# Nanobody mutations against an LprI-like domain

The target is the lysozyme inhibitor LprI-like N-terminal domain-containing protein from Bacteroidota.

Target sequence: MNKIILSLLLTFSINCFSQTQAEINQKAYDIYDKADKNLNTVYQQILIKYKSDKLFVENLKKSQRIWITFRDAEMDMKYPNYPNYYYGSIQPTCRAIYLTELTESRIKNLTIWLNGIEEGDVCSGSVKTN

Starting nanobody, numbered sequentially along the chain: EVQLAESGGGLVEPGGSLRLSCAASGRVSNPSIMGWGRQAPGKQRELVATISRKGIELYVDSVKGRFTISRDNAKNTVYLQMNSLKPEDTAVYYCNAWYRIGDGPAQESWGQGTQVTVSS

A model of the two together, with the target as the first chain:
Amino acid sequence: MNKIILSLLLTFSINCFSQTQAEINQKAYDIYDKADKNLNTVYQQILIKYKSDKLFVENLKKSQRIWITFRDAEMDMKYPNYPNYYYGSIQPTCRAIYLTELTESRIKNLTIWLNGIEEGDVCSGSVKTN
Amino acid sequence: EVQLAESGGGLVEPGGSLRLSCAASGRVSNPSIMGWGRQAPGKQRELVATISRKGIELYVDSVKGRFTISRDNAKNTVYLQMNSLKPEDTAVYYCNAWYRIGDGPAQESWGQGTQVTVSS
């Protein structure tokens, strides 16, 4: 009886459950998308504020390109391409959380250039005074 | 091997509030992701909200703005504050956890459930 009917019931249950798991996973990526947009906003604001400092702008662009490569390498390091059974259906949420952490750390660092620093600091480098 | 014990269900009128609790214990007492699901009569179980160990809260659209998930890592307990309850929220609510034992693959556990009934 019995095995075919049980198989169909199990398949149907998995589909319904996986739809809400997919929704939760997407909500996690929505948080990452917001952090990524915030990073781009900070980055663009720095480009505008520092547009007359061509050497800084060139180095900022290079720094950001390298950071993107680093971010993606960090993701591959933490979540290697192990078999799918290793991670479970929650894995997209886990990946999105780590992407967000990496991105927020970068935002914090770059925001120093927007906030500026009190004058008199010999170590301020390119950071403008506020 | 995670044991999940829910509490806080009950009968409430529409517009009312309830707070669910779930204590985790066993070999992994502080799972990396905890959450809540629910199953209404005649329907499939659905996820409601999750929270990571670091406090990242995720909600399905049907409850966003009305339900709040929170977590006390020191007590190994997750909470679901349910406000503005509707008859459509009537269900058995199950605590959920994702974890690993040692270096093994990800595992998911569910509690026994607590009934929430929203009725005039």

All structures and binding effects described here are computed predictions, and none has been measured.

## 1. Round with S52K

The S52K variant shows much poorer predicted binding than the starting design, which remains the incumbent. In the binder's CDR2, Ser52 only grazes target Ile97. Lysine rests against that residue, but the salt bridge between binder Lys54 and target Glu101 disappears. The added contact probably does not repay the lost charge pair.

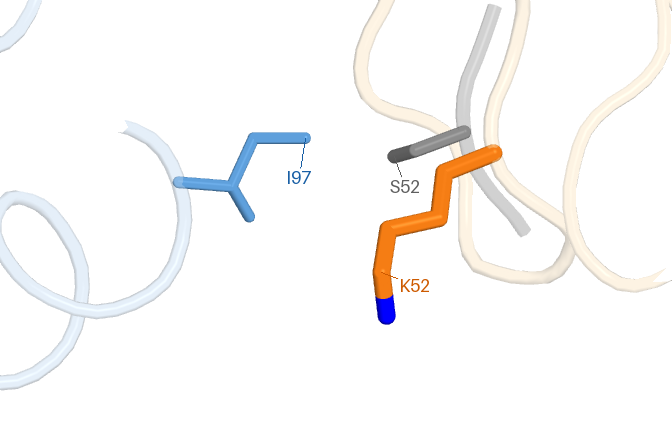
S52K beside target Ile97, with the old side chain in gray, the new one in orange and the target in blue. Only one of the repeated predictions is pictured each time, with dashes for its possible hydrogen bonds; the discussion ignores those that don't recur across predictions.

## 2. Round with T50A and L58N

Against the incumbent, the T50A/L58N variant loses heavily on predicted affinity. In CDR2, Thr50 brushes target Ile24, while Leu58 lies against the helical residues Ile24, Lys27, Ala28 and Ile31. The variant cannot be placed reliably on the target. Polar asparagine plausibly suits this largely nonpolar patch poorly, though its effect is not separated from that of T50A.

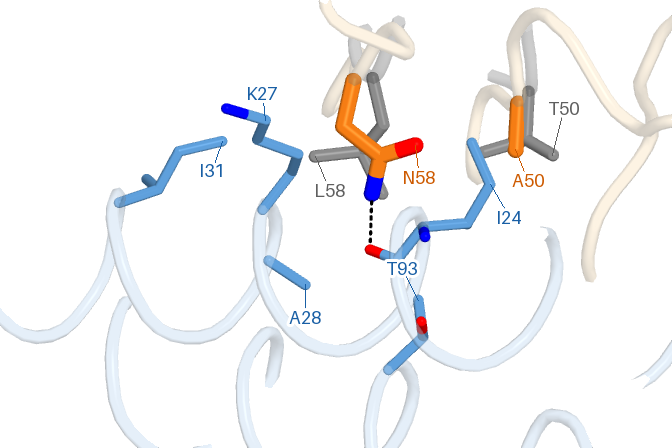
L58N and T50A with target Ile24, Lys27, Ala28 and Ile31.

## 3. Round with I56E

With I56E in CDR2, the binder's predicted affinity falls. Ile56 sits against target Ile97, whereas glutamate hardly reaches it. The likely cost is the exchange of a hydrophobic contact for a charge beside a nonpolar side chain.

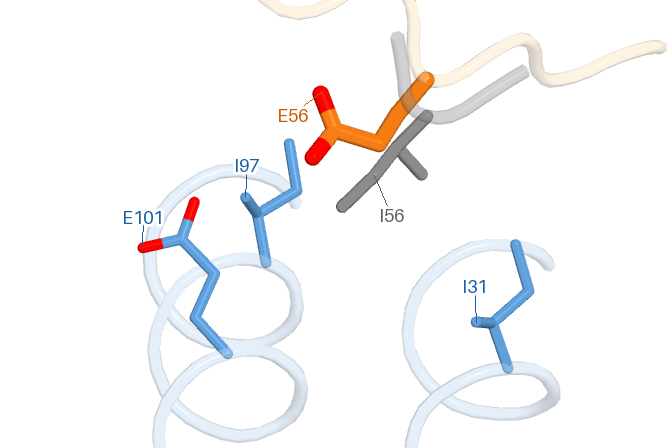
I56E with target Ile31, Ile97 and Glu101.

## 4. Round with I56F

The I56F variant shows essentially unchanged predicted binding, and Ile56 is retained. Phenylalanine keeps the contact with target Ile97 and extends to target Ala28, Ile31 and Thr100. The position appears to accept a larger hydrophobic group without rewarding the wider coverage.

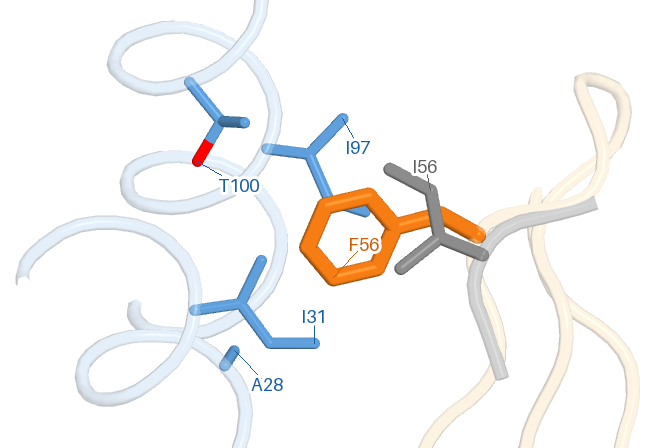
I56F with target Ala28, Ile31, Ile97 and Thr100.

## 5. Round with L58F

Against the incumbent, the L58F variant loses by a wide margin on computed affinity. The ring preserves leucine's contacts with target Ile24, Lys27, Ala28 and Ile31, and adds Thr93 and Ile97. These contacts do not explain the loss, although the ring may fit the space less comfortably than leucine.

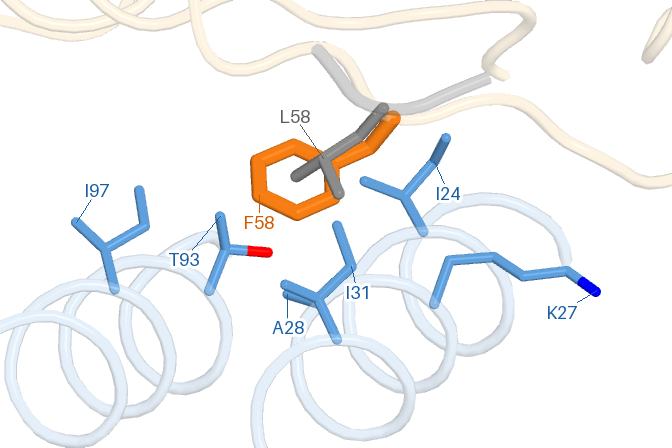
L58F with target Ile24, Lys27, Ala28, Ile31, Thr93 and Ile97.

## 6. Round with S52W

When the binder carries S52W, its predicted affinity drops. Tryptophan meets target Ile97 more fully than serine, but binder Lys54 again loses its salt bridge to target Glu101. Two chemically different large residues thus have the same side effect, suggesting that bulk at position 52 disturbs the CDR2 loop.

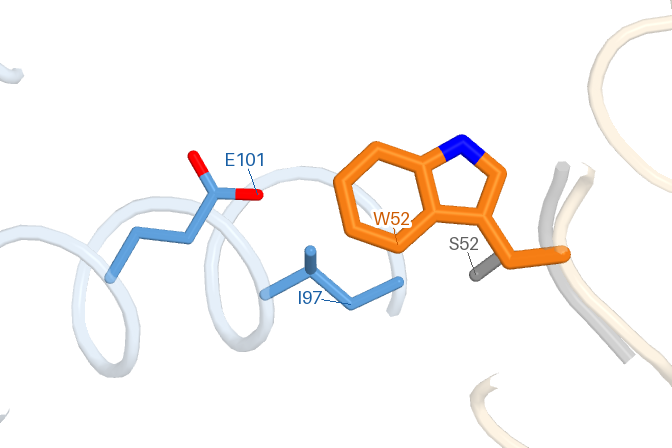
S52W with target Ile97 and Glu101.

## 7. Round with W98Y and R100K

The W98Y/R100K variant shows better predicted binding and becomes the incumbent. In CDR3, Trp98 lies against target Gly88 and Ile90. Tyrosine keeps the Ile90 contact, gives up Gly88 and forms a hydrogen bond to target Gln21. Binder Lys100 preserves arginine's hydrogen bond to target Tyr86 but not its packing there. The new bond to Gln21 is a plausible source of the gain, but neither mutation is tested alone.

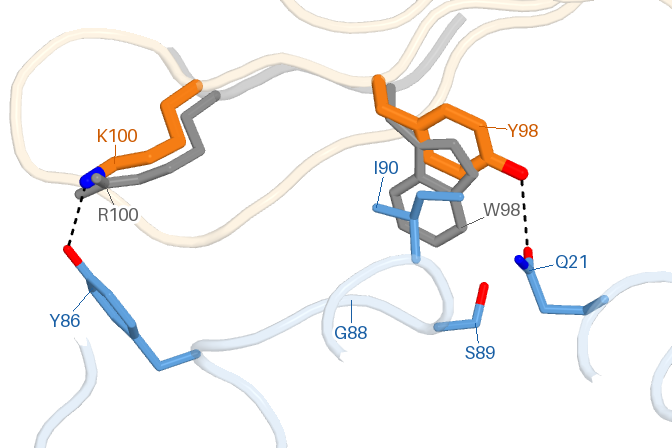
W98Y and R100K with target Gln21, Tyr86, Gly88 and Ile90.

## 8. Round with Y98S

Against the new incumbent, the Y98S variant loses badly on predicted affinity. Serine makes no hydrogen bond to target Gln21 and scarcely meets Ile90, and binder Gln44 also loses its packing against target Ser13. A hydroxyl alone seems insufficient without the ring that carries it outward and covers Ile90.

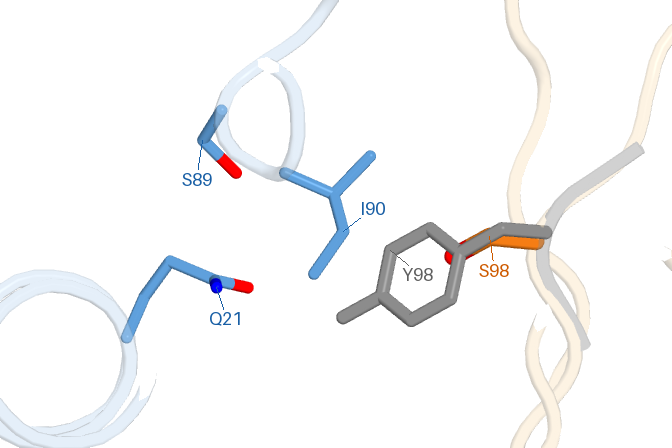
Y98S with target Gln21, Ser89 and Ile90.

## 9. Round with L58V and Y98W

Modified by L58V and Y98W, the binder declines in predicted affinity. Valine keeps the incumbent leucine's contacts with target Ile24, Lys27 and Ala28. Tryptophan still covers target Ile90 but lacks the bond to Gln21.

Elsewhere, binder Thr50 settles against target Ile24, while binder Gln44, Asp103 and Trp110 lose contacts with target Ser13, Tyr86 and Phe17, respectively. The result is consistent with a preference for Tyr98, although the shorter side chain at position 58 may contribute.

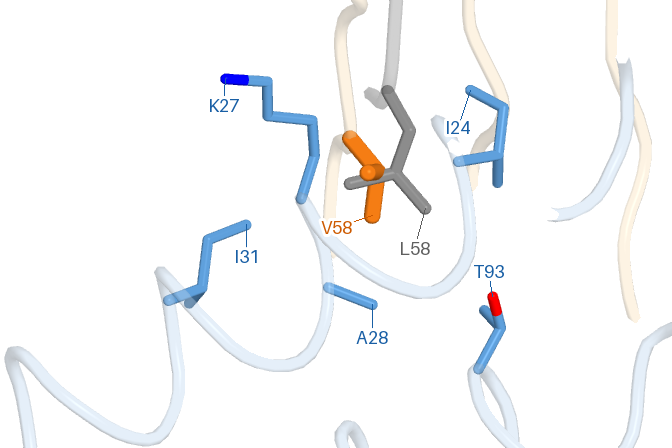
L58V with target Ile24, Lys27 and Ala28.

## 10. Round with S52N and Y98V

The S52N/Y98V variant shows far poorer predicted binding. Its position on the target is uncertain, so no new contacts can be assigned. Valine cannot reproduce the hydrogen bond from binder Tyr98 to target Gln21, and asparagine enlarges the small residue beside target Ile97. Either change could be responsible.

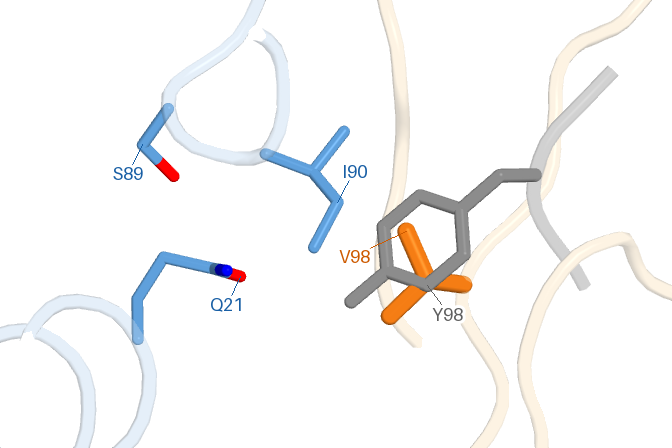
Y98V with target Gln21, Ser89 and Ile90.

## 11. Round with S52D and L58T

Against the incumbent, the S52D/L58T variant loses substantially on modelled affinity, and no dependable binding arrangement emerges. Aspartate introduces a charge where Ser52 skims target Ile97. Threonine puts a shorter, more polar group where Leu58 covers target Ile24, Lys27 and Ala28. Both plausibly mismatch these largely nonpolar surfaces.

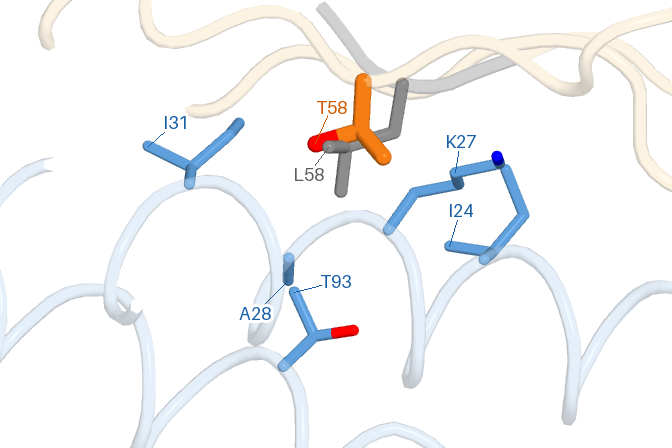
L58T with target Ile24, Lys27 and Ala28.

## 12. Round with I33H

With I33H in CDR1, the binder's predicted affinity falls sharply. Ile33 rests on target Ile90, whereas histidine makes only glancing contact with Ile90, Thr93, Cys94 and Ile97. Binder Gln44 and Leu47 also lose their packing against target Ser13 and Ile24, respectively. The polar imidazole appears poorly suited to this mostly hydrophobic helix face.

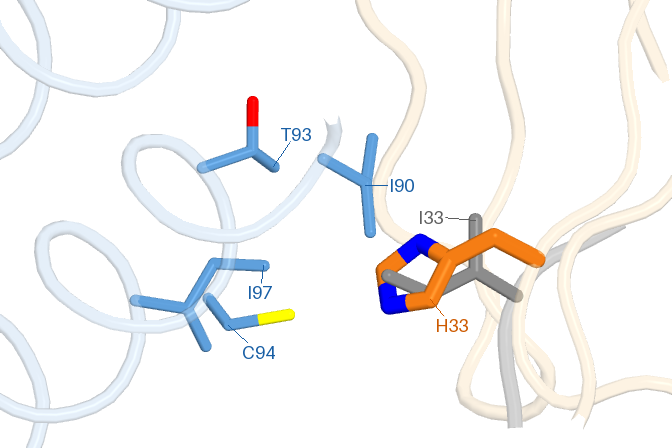
I33H with target Ile90, Thr93, Cys94 and Ile97.

## 13. Round with L58R and Y59H

The L58R/Y59H variant shows much weaker predicted binding, and its modelled placement is unreliable. In the incumbent's CDR2, Leu58 covers target Ile24, Lys27 and Ala28, while Tyr59 lightly meets Ile24 and Lys27. Arginine would bring a positive charge onto nonpolar surface and close to Lys27. That is a likely penalty, but a role for Y59H cannot be excluded.

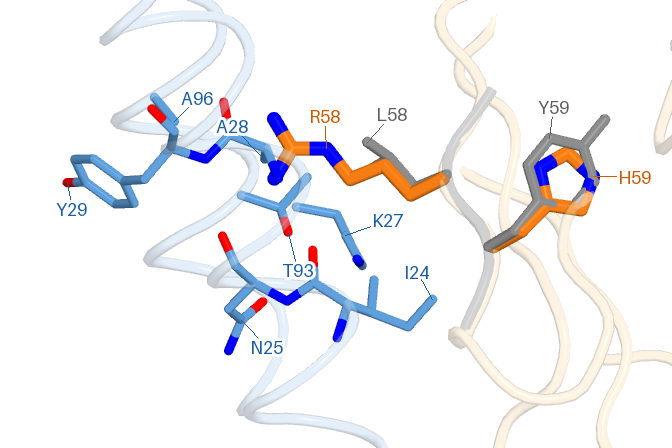
L58R and Y59H, laid onto the earlier design's pose, with target Ile24, Lys27 and Ala28.

## 14. Round with T50V and L58K

Against the incumbent, the T50V/L58K variant loses heavily on expected affinity and yields no trustworthy complex. Valine resembles Thr50 in size and removes its hydroxyl near target Ile24. Lysine, like arginine, would replace Leu58 with a positive group beside target Lys27. The shared result points toward position 58, though neither round isolates it.

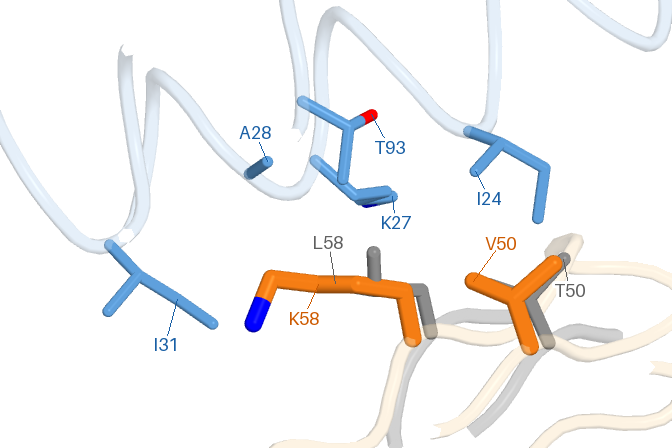
L58K and T50V with target Ile24, Lys27 and Ala28.

## 15. Round with E108F

When E108F is introduced in CDR3, the binder's predicted affinity rises, and the variant becomes the incumbent. Glu108 makes only marginal contact with target Phe17 and Ser89. Phenylalanine sits against Phe17, which binder Trp110 also contacts. Replacing a charge with a ring beside this aromatic residue probably accounts for the gain, which comes even though binder Leu47 loses its contact with target Ile24.

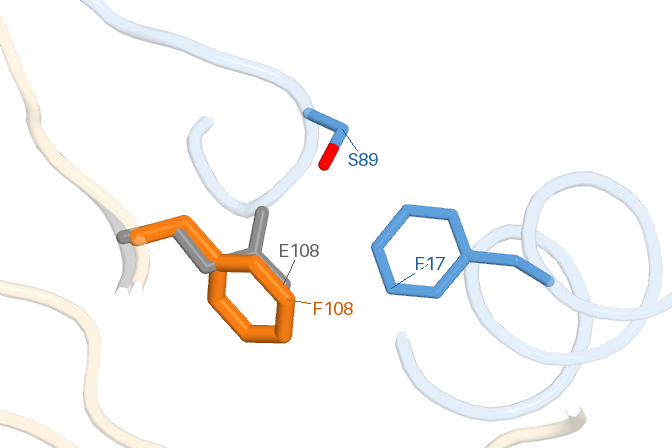
E108F with target Phe17 and Ser89.

## 16. Round with I56P and E57A

The I56P/E57A variant shows markedly poorer predicted binding. Proline keeps isoleucine's contact with target Ile97 and adds Ile31. Glu57 only brushes target Ile31, and alanine makes no consistent contact. The salt bridge from binder Lys54 to target Glu101 is lost once more. Proline's constrained backbone may reshape CDR2, although E57A could share the responsibility.

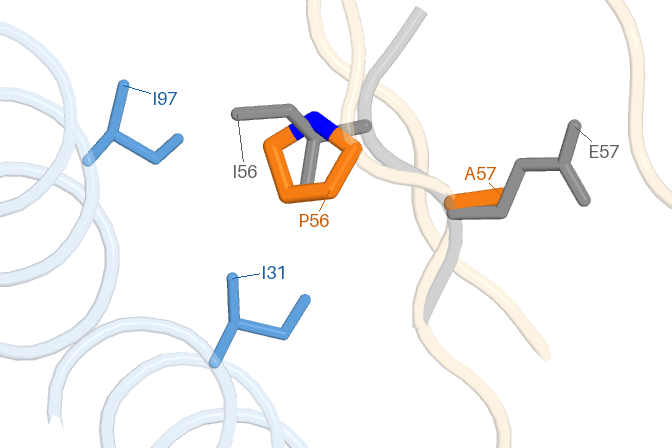
I56P and E57A with target Ile31 and Ile97.

## 17. Round with I33F

Against the incumbent, the I33F variant wins on predicted affinity and is carried forward. Isoleucine lies against target Ile90, whereas phenylalanine also covers Thr93, Cys94 and Ile97. Binder Leu47 regains its contact with target Ile24. Histidine approaches the same residues only loosely in round 12, so this helix face appears to reward a ring that is nonpolar.

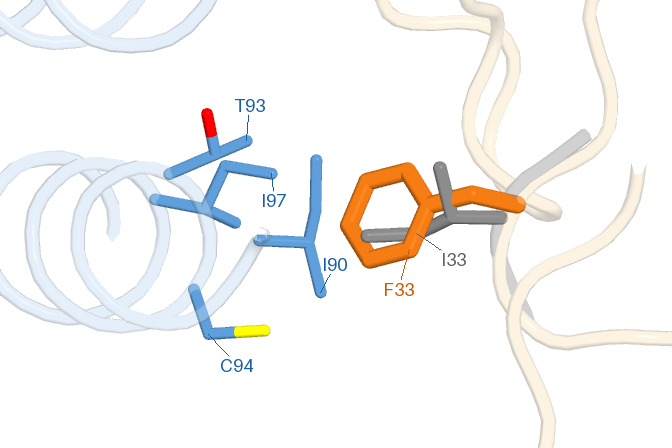
I33F with target Ile90, Thr93, Cys94 and Ile97.

## 18. Round with Y98V

With Y98V as its only new mutation, the binder falls steeply in predicted affinity. Valine maintains contact with target Ile90 but cannot hydrogen-bond to Gln21. Binder Gln44 and Glu46 also lose their interactions with target Cys16, and binder Thr50 loses its packing against Ile24. Hydrophobic contact with Ile90 seems insufficient, and tyrosine may help hold the wider interface in position.

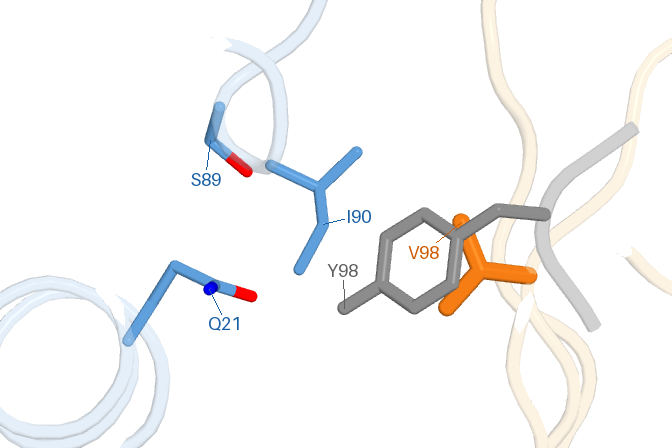
Y98V with target Gln21, Ser89 and Ile90.

## Final design

The best design is the incumbent from round 17, carrying I33F, W98Y, R100K and E108F. Its interface is modelled with confidence, and its predicted binding is far better than that of the starting nanobody.

Final sequence: EVQLAESGGGLVEPGGSLRLSCAASGRVSNPSFMGWGRQAPGKQRELVATISRKGIELYVDSVKGRFTISRDNAKNTVYLQMNSLKPEDTAVYYCNAYYKIGDGPAQFSWGQGTQVTVSS

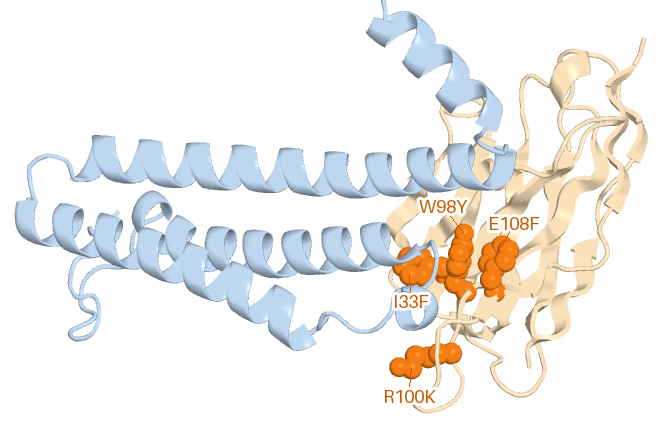
The final complex, with the target in pale blue, the binder in pale orange and the side chains that differ from the start as orange spheres.

## What the target wants from a binder

The predictions favor nonpolar side chains fitted to the target's helical surfaces. Binder Phe33 covers the face running from target Ile90 to Ile97, and binder Phe108 joins Leu47 and Trp110 around target Phe17. Leucine is preferred at binder position 58, against target Ile24, Lys27 and Ala28. Position 56 accepts isoleucine or phenylalanine beside target Ile97.

The favored designs also keep specific polar interactions. Binder Tyr98 combines a hydrogen bond to target Gln21 with contact on Ile90, and binder Lys54 pairs with target Glu101. Binder Lys100 and backbone hydrogen bonds from CDR3 engage target Tyr86. Framework residues 44 to 47, Val60 and Asp61 contact the target between Cys16 and Lys27, though no round mutates them.

The predictions disfavor large residues in place of binder Ser52, histidine at 33, glutamate at 56 and small residues at 98. Polar or charged residues at 58 and proline at 56 also fare poorly, although they appear only alongside other mutations. Wider contact is not sufficient in itself: phenylalanine reaches more of the target at positions 33, 56 and 58, yet among these it improves predicted binding only at 33.